An antibody Fv against an IrrE N-terminal-like domain

Our target is an IrrE N-terminal-like domain-containing protein from Streptosporangium, possibly just one domain of it: MRLPVQDGGWDRSPGVYDPVARRIGVGTVPSPSVSVCGHELGHACDHMDGFPSRAQLWAGLHRQCADHLASPYREDAGELFAECFACVLTRRVTRLIRLLGDEARAEGVYHWLSGRYGIG

Our starting binder is this antibody Fv: VH: QVQLQESGGGLVQPRGSLKLSCAASGFRFKYTIMNWVRQAPGKGLEWVARIRSKKKNYATYYADSVRDRFTISRDDSQSMLYLQMNNLKTEDTGIYYCVRSNALKGFDYWGQGTTLTVSS VL: DIQLTQSPSSLAVSAGEKVTMNCKSSQNLLDSDFGLSALAWYRQKPGQSPKLLIYWASNRQSGVPDRFTGSGSGTDFTLTISSVQAEDLAVYYCKQSLKGPTFGGGTKLEIK

Computed backbone of the complex, before any changes:
């Protein structure tokens, strides 16, 4: 089931608000990849699978995260896809949560990628 | 592999109480939105309750039919989901499913169910 | 609440035939962020729990055969099985998740 918008599924509630973490990690300095090789493998999988990063599901996910994301992930859904892939491949769930800004979002993405590509 | 196993169903008299349990494994339960869904004998499906993660203050949501009688709760240290049911009515009779929410796919995994019978 | 009406309530077909079943919502299910309708299809085989078939109206869950196709948007949705097999004997439910989740009444598929 997809979470209803009114029930705060993808919400950016005050509980996500951390002025120091947001200013350092999200809005001003791009986070380096958890794995350069994993990130590039993510791009390759995106390409070979017909660019799910450009499909409406991932475009919607990208829009929901946009205010939280740092560059280059805010501007490029393919970069977001590749970094999510890298986080799942390396099993760095805490880093995926920081990237996506929400625990349930991260867990949903983790299982979507692990189920589709056999990683994680 | 994801596993959800419900227990605690049984025969209860009207106005009685019963607590259902669901043991979860194979995913990060503490990050995941969890639900109860029920099915009356020979009937369709009805969503009953939802509970969010600790970071969302364990926020709970209920169907109108069970509000103020049922309480959903969770124990993240044991990966357990619960449904406390009070003031039971015959219309509460049915199979109760523990259900995981995936932020991208919705109700993507269901347990086997446990049966509640409310009868004099 | 958003009400979902499924039709037909039951049908019986021979193996190999095409089956179409419908789900109509009392409200538009379009999610503004995704540009997709928040509608899913579940299959419940006799004696089993429901299993996810289709999410966001047309996306097949992993492991679901190509013969299952979800289509439609807004308020009118269709599940199509292109060549029914014996194991498709089940009740099929639609579910919306735009608001508090609700299910349709189900369509029972029988194989002659």

Numbering runs sequentially along each chain. Binder residues carry VH or VL, and the others belong to the target. Every structure and binding verdict you will meet is computed from a model, never measured.

The site is mostly helical. VH lies across the target's V93 to W112, while VL covers Q56 to Q64, and both reach the N-terminal stretch. We begin with this Fv as the current lead.

We start with VH R50K. Of the two, lead and variant, neither is predicted to bind better. The CDR-H2 arginine only grazes L3 and P4. With lysine the pose shifts, and it joins VH W47 and VL P101 against W10. The charge is preserved, and the new packing brings no net gain, so we keep arginine.

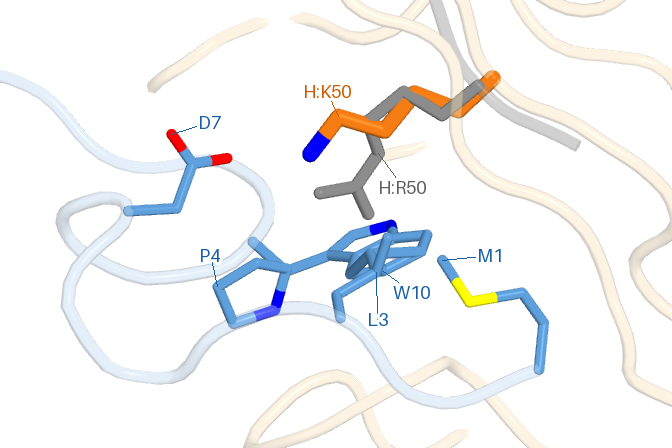
VH R50K near the target's L3, P4 and W10, with the old side chain gray, the new one orange and target residues blue. These views use one predicted model apiece and draw its polar contacts as dashes; the description keeps to bonds found in a majority of the models.

If we introduce VH I33V+N35Y together with VL D33Y+W56F, predicted binding weakens sharply. In the lead, VH I33 packs against L3 and A104, VL W56 against R2 and L57, and VL D33 hydrogen-bonds to R63 and Q64. VH N35 has no steady contact. Shrinking two packing residues while adding two bulky rings may spoil the fit, but the variant has no reliable pose to show us.

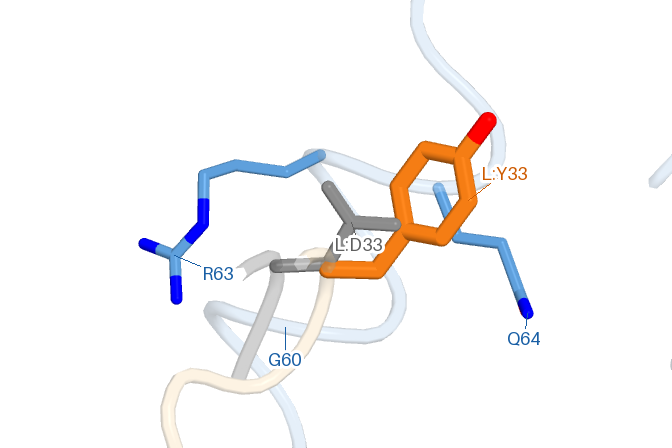
VL D33Y beside the target's G60, R63 and Q64.

Next we assess VH R28Q+R50Q+N102L with VL S62G, and its computed binding is far weaker than the lead's. VH R50 and VL S62 touch only lightly. But VH R28 forms a salt bridge with E107, which needs its charge, and VH N102 hydrogen-bonds to the G108 backbone, which a leucine side chain cannot do. Either loss could matter, though with no dependable pose we cannot assign blame.

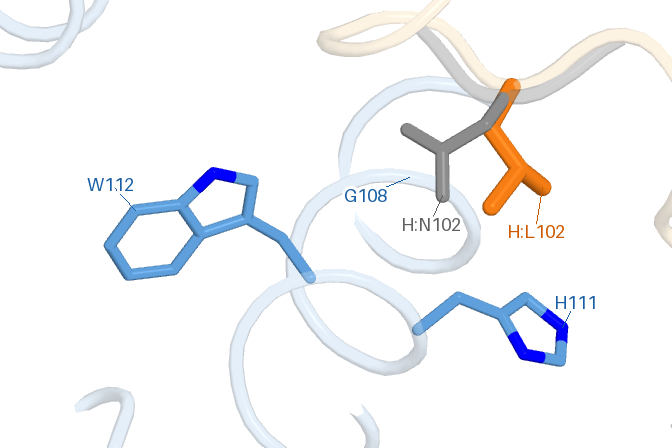
VH N102L among the target's G108, H111 and W112.

For VL L98P, the modelled interface binds much worse. This CDR-L3 leucine merely brushes P4 and V5, so lost contacts hardly explain why the variant finds no convincing pose. Proline restricts the backbone and removes its amide hydrogen, so I suspect the loop's shape.

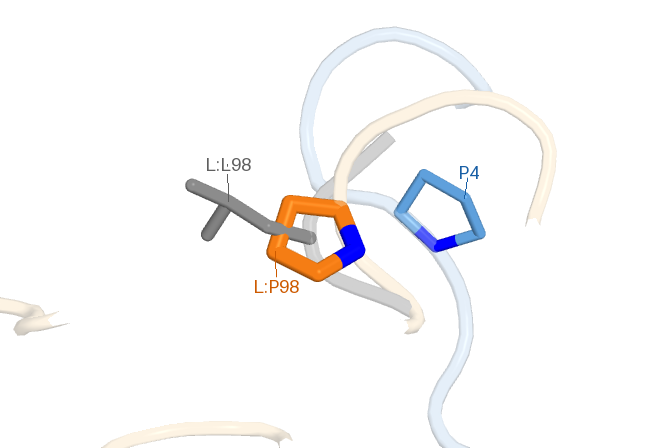
VL L98P laid onto the earlier design's pose, beside the target's P4.

The bottom line on VL Y55F is poorer predicted binding. This framework tyrosine hydrogen-bonds to W112. Phenylalanine lacks the hydroxyl and just skims L57. The pose shifts, and VH N102 loses its hold on G108, suggesting that one hydroxyl helps seat both chains.

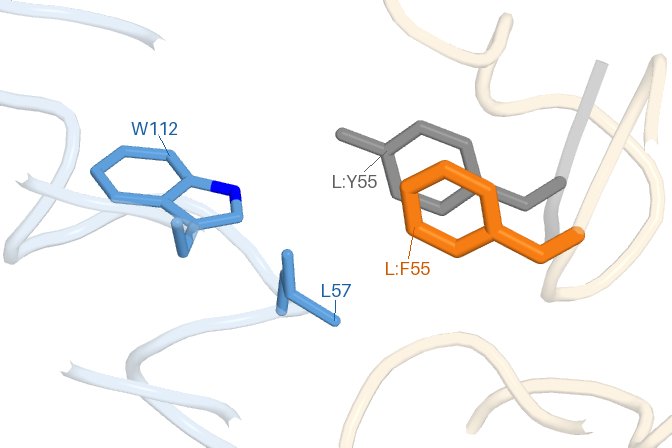
VL Y55F near the target's L57 and W112.

With VH K30Y+R50W+F107V and VL F34H, expected binding goes down steeply. The original VH residues make only glancing contacts, whereas VL F34 nestles against R2, L57, G60, L61 and Q64. A smaller, more polar histidine may suit that partly hydrophobic patch poorly, but four replacements and no trustworthy pose leave the cause open.

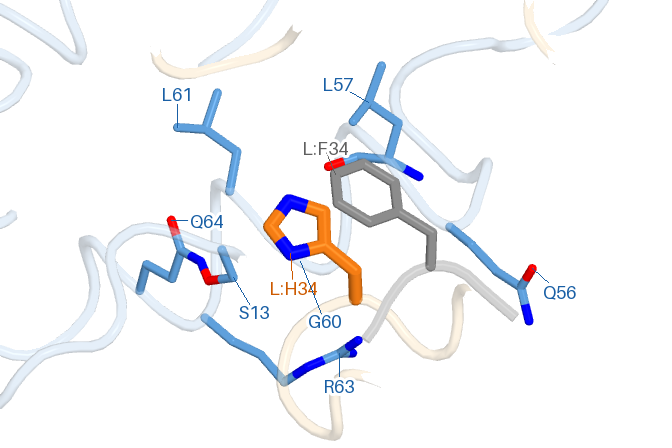
VL F34H with the target's L57, G60, L61 and Q64.

Between the current lead and VL L36M, the better predicted binder is the variant. The CDR-L1 leucine packs against Q56 alone, while methionine, in a shifted pose, reaches L57 too. A longer, flexible nonpolar chain probably follows this helix more closely. We carry it forward.

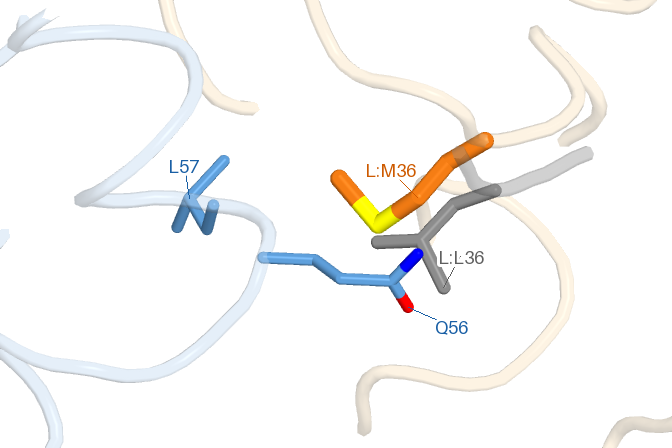
VL L36M against the target's Q56 and L57.

Introduce VL S97P into that new lead, and modelled binding weakens greatly. The serine now lies lightly against V5, Q6 and D7, and the proline variant cannot be placed with confidence. As at neighbouring VL 98, the likely trouble is a constrained CDR-L3 backbone.

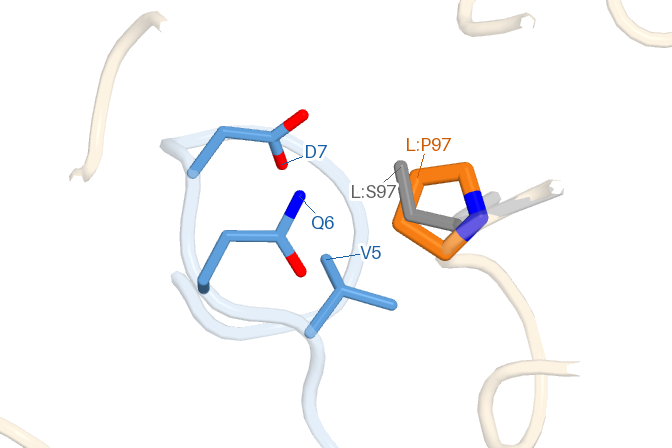
VL S97P laid onto the earlier design's pose, beside the target's V5, Q6 and D7.

Now consider VH K105I, whose predicted binding is stronger than the lead's. Both side chains pack from CDR-H3 onto W112, but isoleucine offers the indole a nonpolar surface without a charge to accommodate, which plausibly helps. Elsewhere VH Y31 gains E107 and VL S62 gains G115, while VH R28 loses its backbone hydrogen bond to E107. This becomes the current lead.

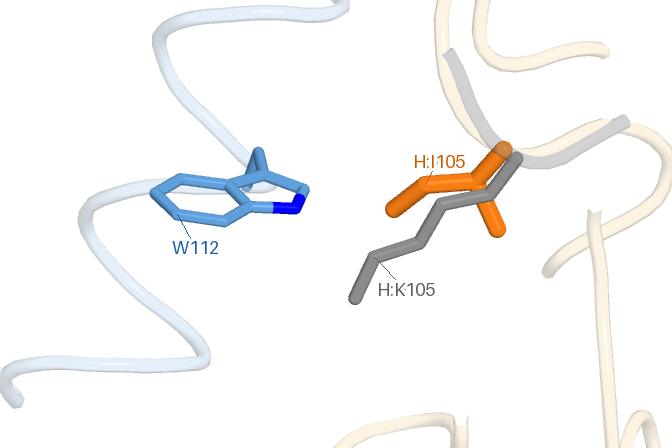
VH K105I against the target's W112.

For VH Y31W with VL F34E+Y55E+G100T, the computed interface binds far worse. VH Y31 had packed against I97, E103 and E107, and VL G100 had no stable partner. The glutamates replace the ring lying on L57 and L61 and the tyrosine bonded to W112. Charge beside those hydrophobic residues looks costly, but no credible pose emerges and no single replacement is isolated.

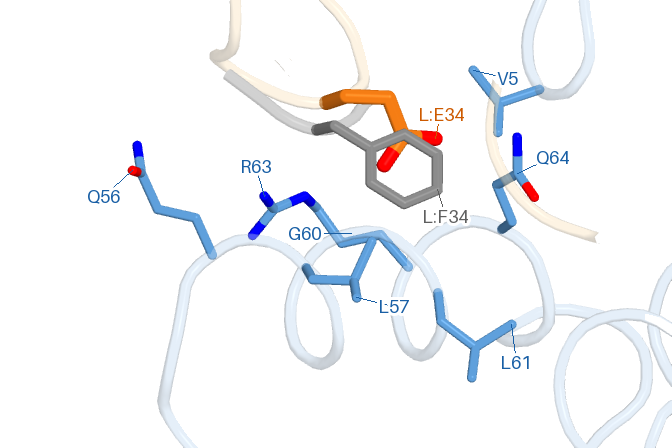
VL F34E laid onto the earlier design's pose, near the target's L57, G60, L61 and Q64.

The verdict on VL D33M is predicted binding essentially unaffected. Methionine keeps the backbone hydrogen bond to R63 and the packing on Q64, and adds packing on R63, while VL W56 loses L57. So the aspartate's charge seems dispensable. The lead stands.

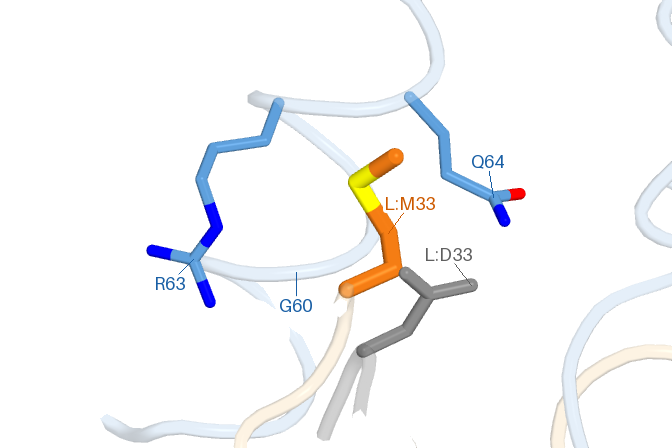
VL D33M beside the target's R63 and Q64.

With VH A103L, expected binding stays put. The CDR-H3 alanine rests on W10. Leucine instead meets V5, A104 and R105, and its backbone hydrogen-bonds with that of Q6. More contacts need not mean a better interface, and we retain alanine.

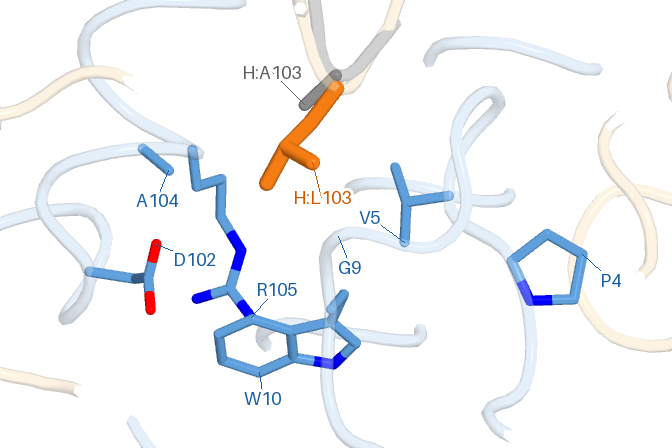
VH A103L among the target's V5, W10, A104 and R105.

Set the lead against VH S53L+K55S with VL D33I+F34Y, and the variant is predicted to bind better. In CDR-H2, VH S53 scarcely reached E103, whereas leucine packs on both E103 and A104. VH S55 hydrogen-bonds to E103, where lysine had packed. In CDR-L1, VL I33 preserves the aspartate's contacts, and VL Y34 keeps the ring's packing while adding a hydrogen bond to Q64.

Elsewhere, VH R28 regains its backbone bond to E107, VH R50 forms a salt bridge with D7 and VH Y61 meets V5, although VL W56 loses L57. The credit belongs to the set, and we keep all four.

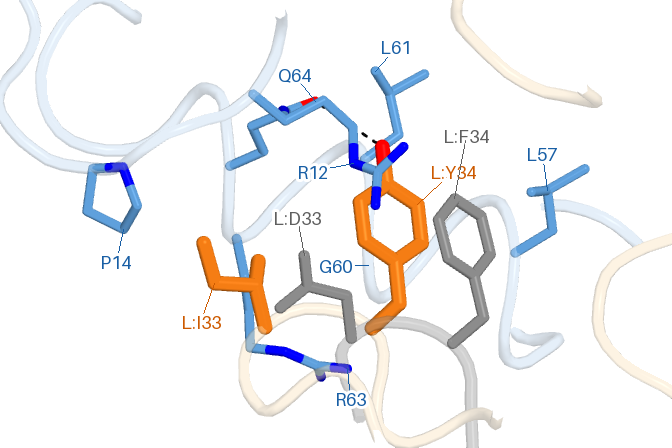
VL F34Y+D33I beside the target's L57, G60, L61, R63 and Q64.

If we introduce VH Y31F, modelled binding stays about the same. The CDR-H1 ring still covers I97, E103 and E107, but no longer V93. Salt bridges from VH R50 to D7 and VH D64 to R2 also disappear, as does VH A103's packing on A104. Apparently neither these nor the hydroxyl is essential. Tyrosine stays.

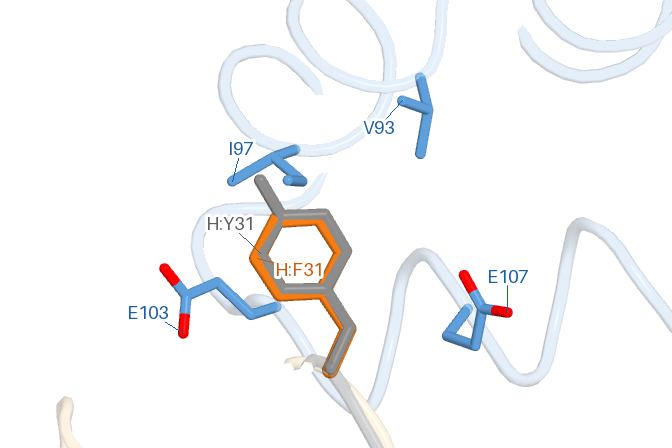
VH Y31F with the target's V93, I97, E103 and E107.

Our best design therefore carries VH S53L+K55S+K105I and VL D33I+F34Y+L36M. It has a confidently modelled interface and is predicted to bind far better than the starting Fv: VH: QVQLQESGGGLVQPRGSLKLSCAASGFRFKYTIMNWVRQAPGKGLEWVARIRLKSKNYATYYADSVRDRFTISRDDSQSMLYLQMNNLKTEDTGIYYCVRSNALIGFDYWGQGTTLTVSS VL: DIQLTQSPSSLAVSAGEKVTMNCKSSQNLLDSIYGMSALAWYRQKPGQSPKLLIYWASNRQSGVPDRFTGSGSGTDFTLTISSVQAEDLAVYYCKQSLKGPTFGGGTKLEIK

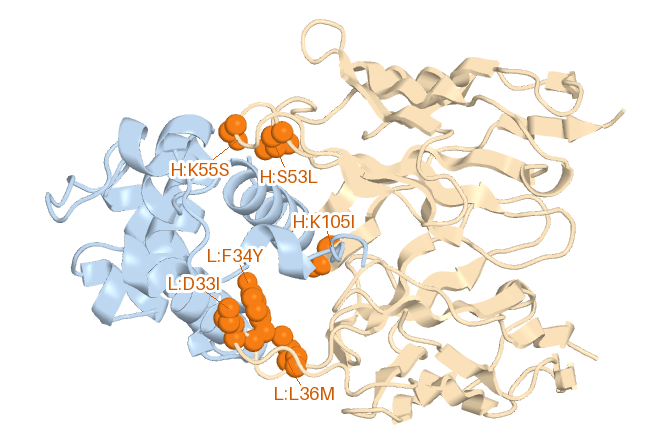
The final complex, target pale blue and binder pale orange, with side chains changed from the start as orange spheres.

So what does this target want? Around W112, the predictions favor nonpolar packing from VH L104 and VH I105, plus the hydroxyl of VL Y55. Along Q56 to Q64, they favor methionine at VL 36 and phenylalanine or tyrosine at VL 34, while VL 33 tolerates a nonpolar chain. Near E103, they accept either of those rings at VH 31, and favor VH L53 and VH S55 as part of a set.

The models also suggest preserving VH R28's salt bridge to E107 and VH N102's hydrogen bond to G108, though neither residue is tested alone. They argue against proline at VL 97 or 98, against removing the VL Y55 hydroxyl and, less certainly, against charge beside L57, L61 and W112.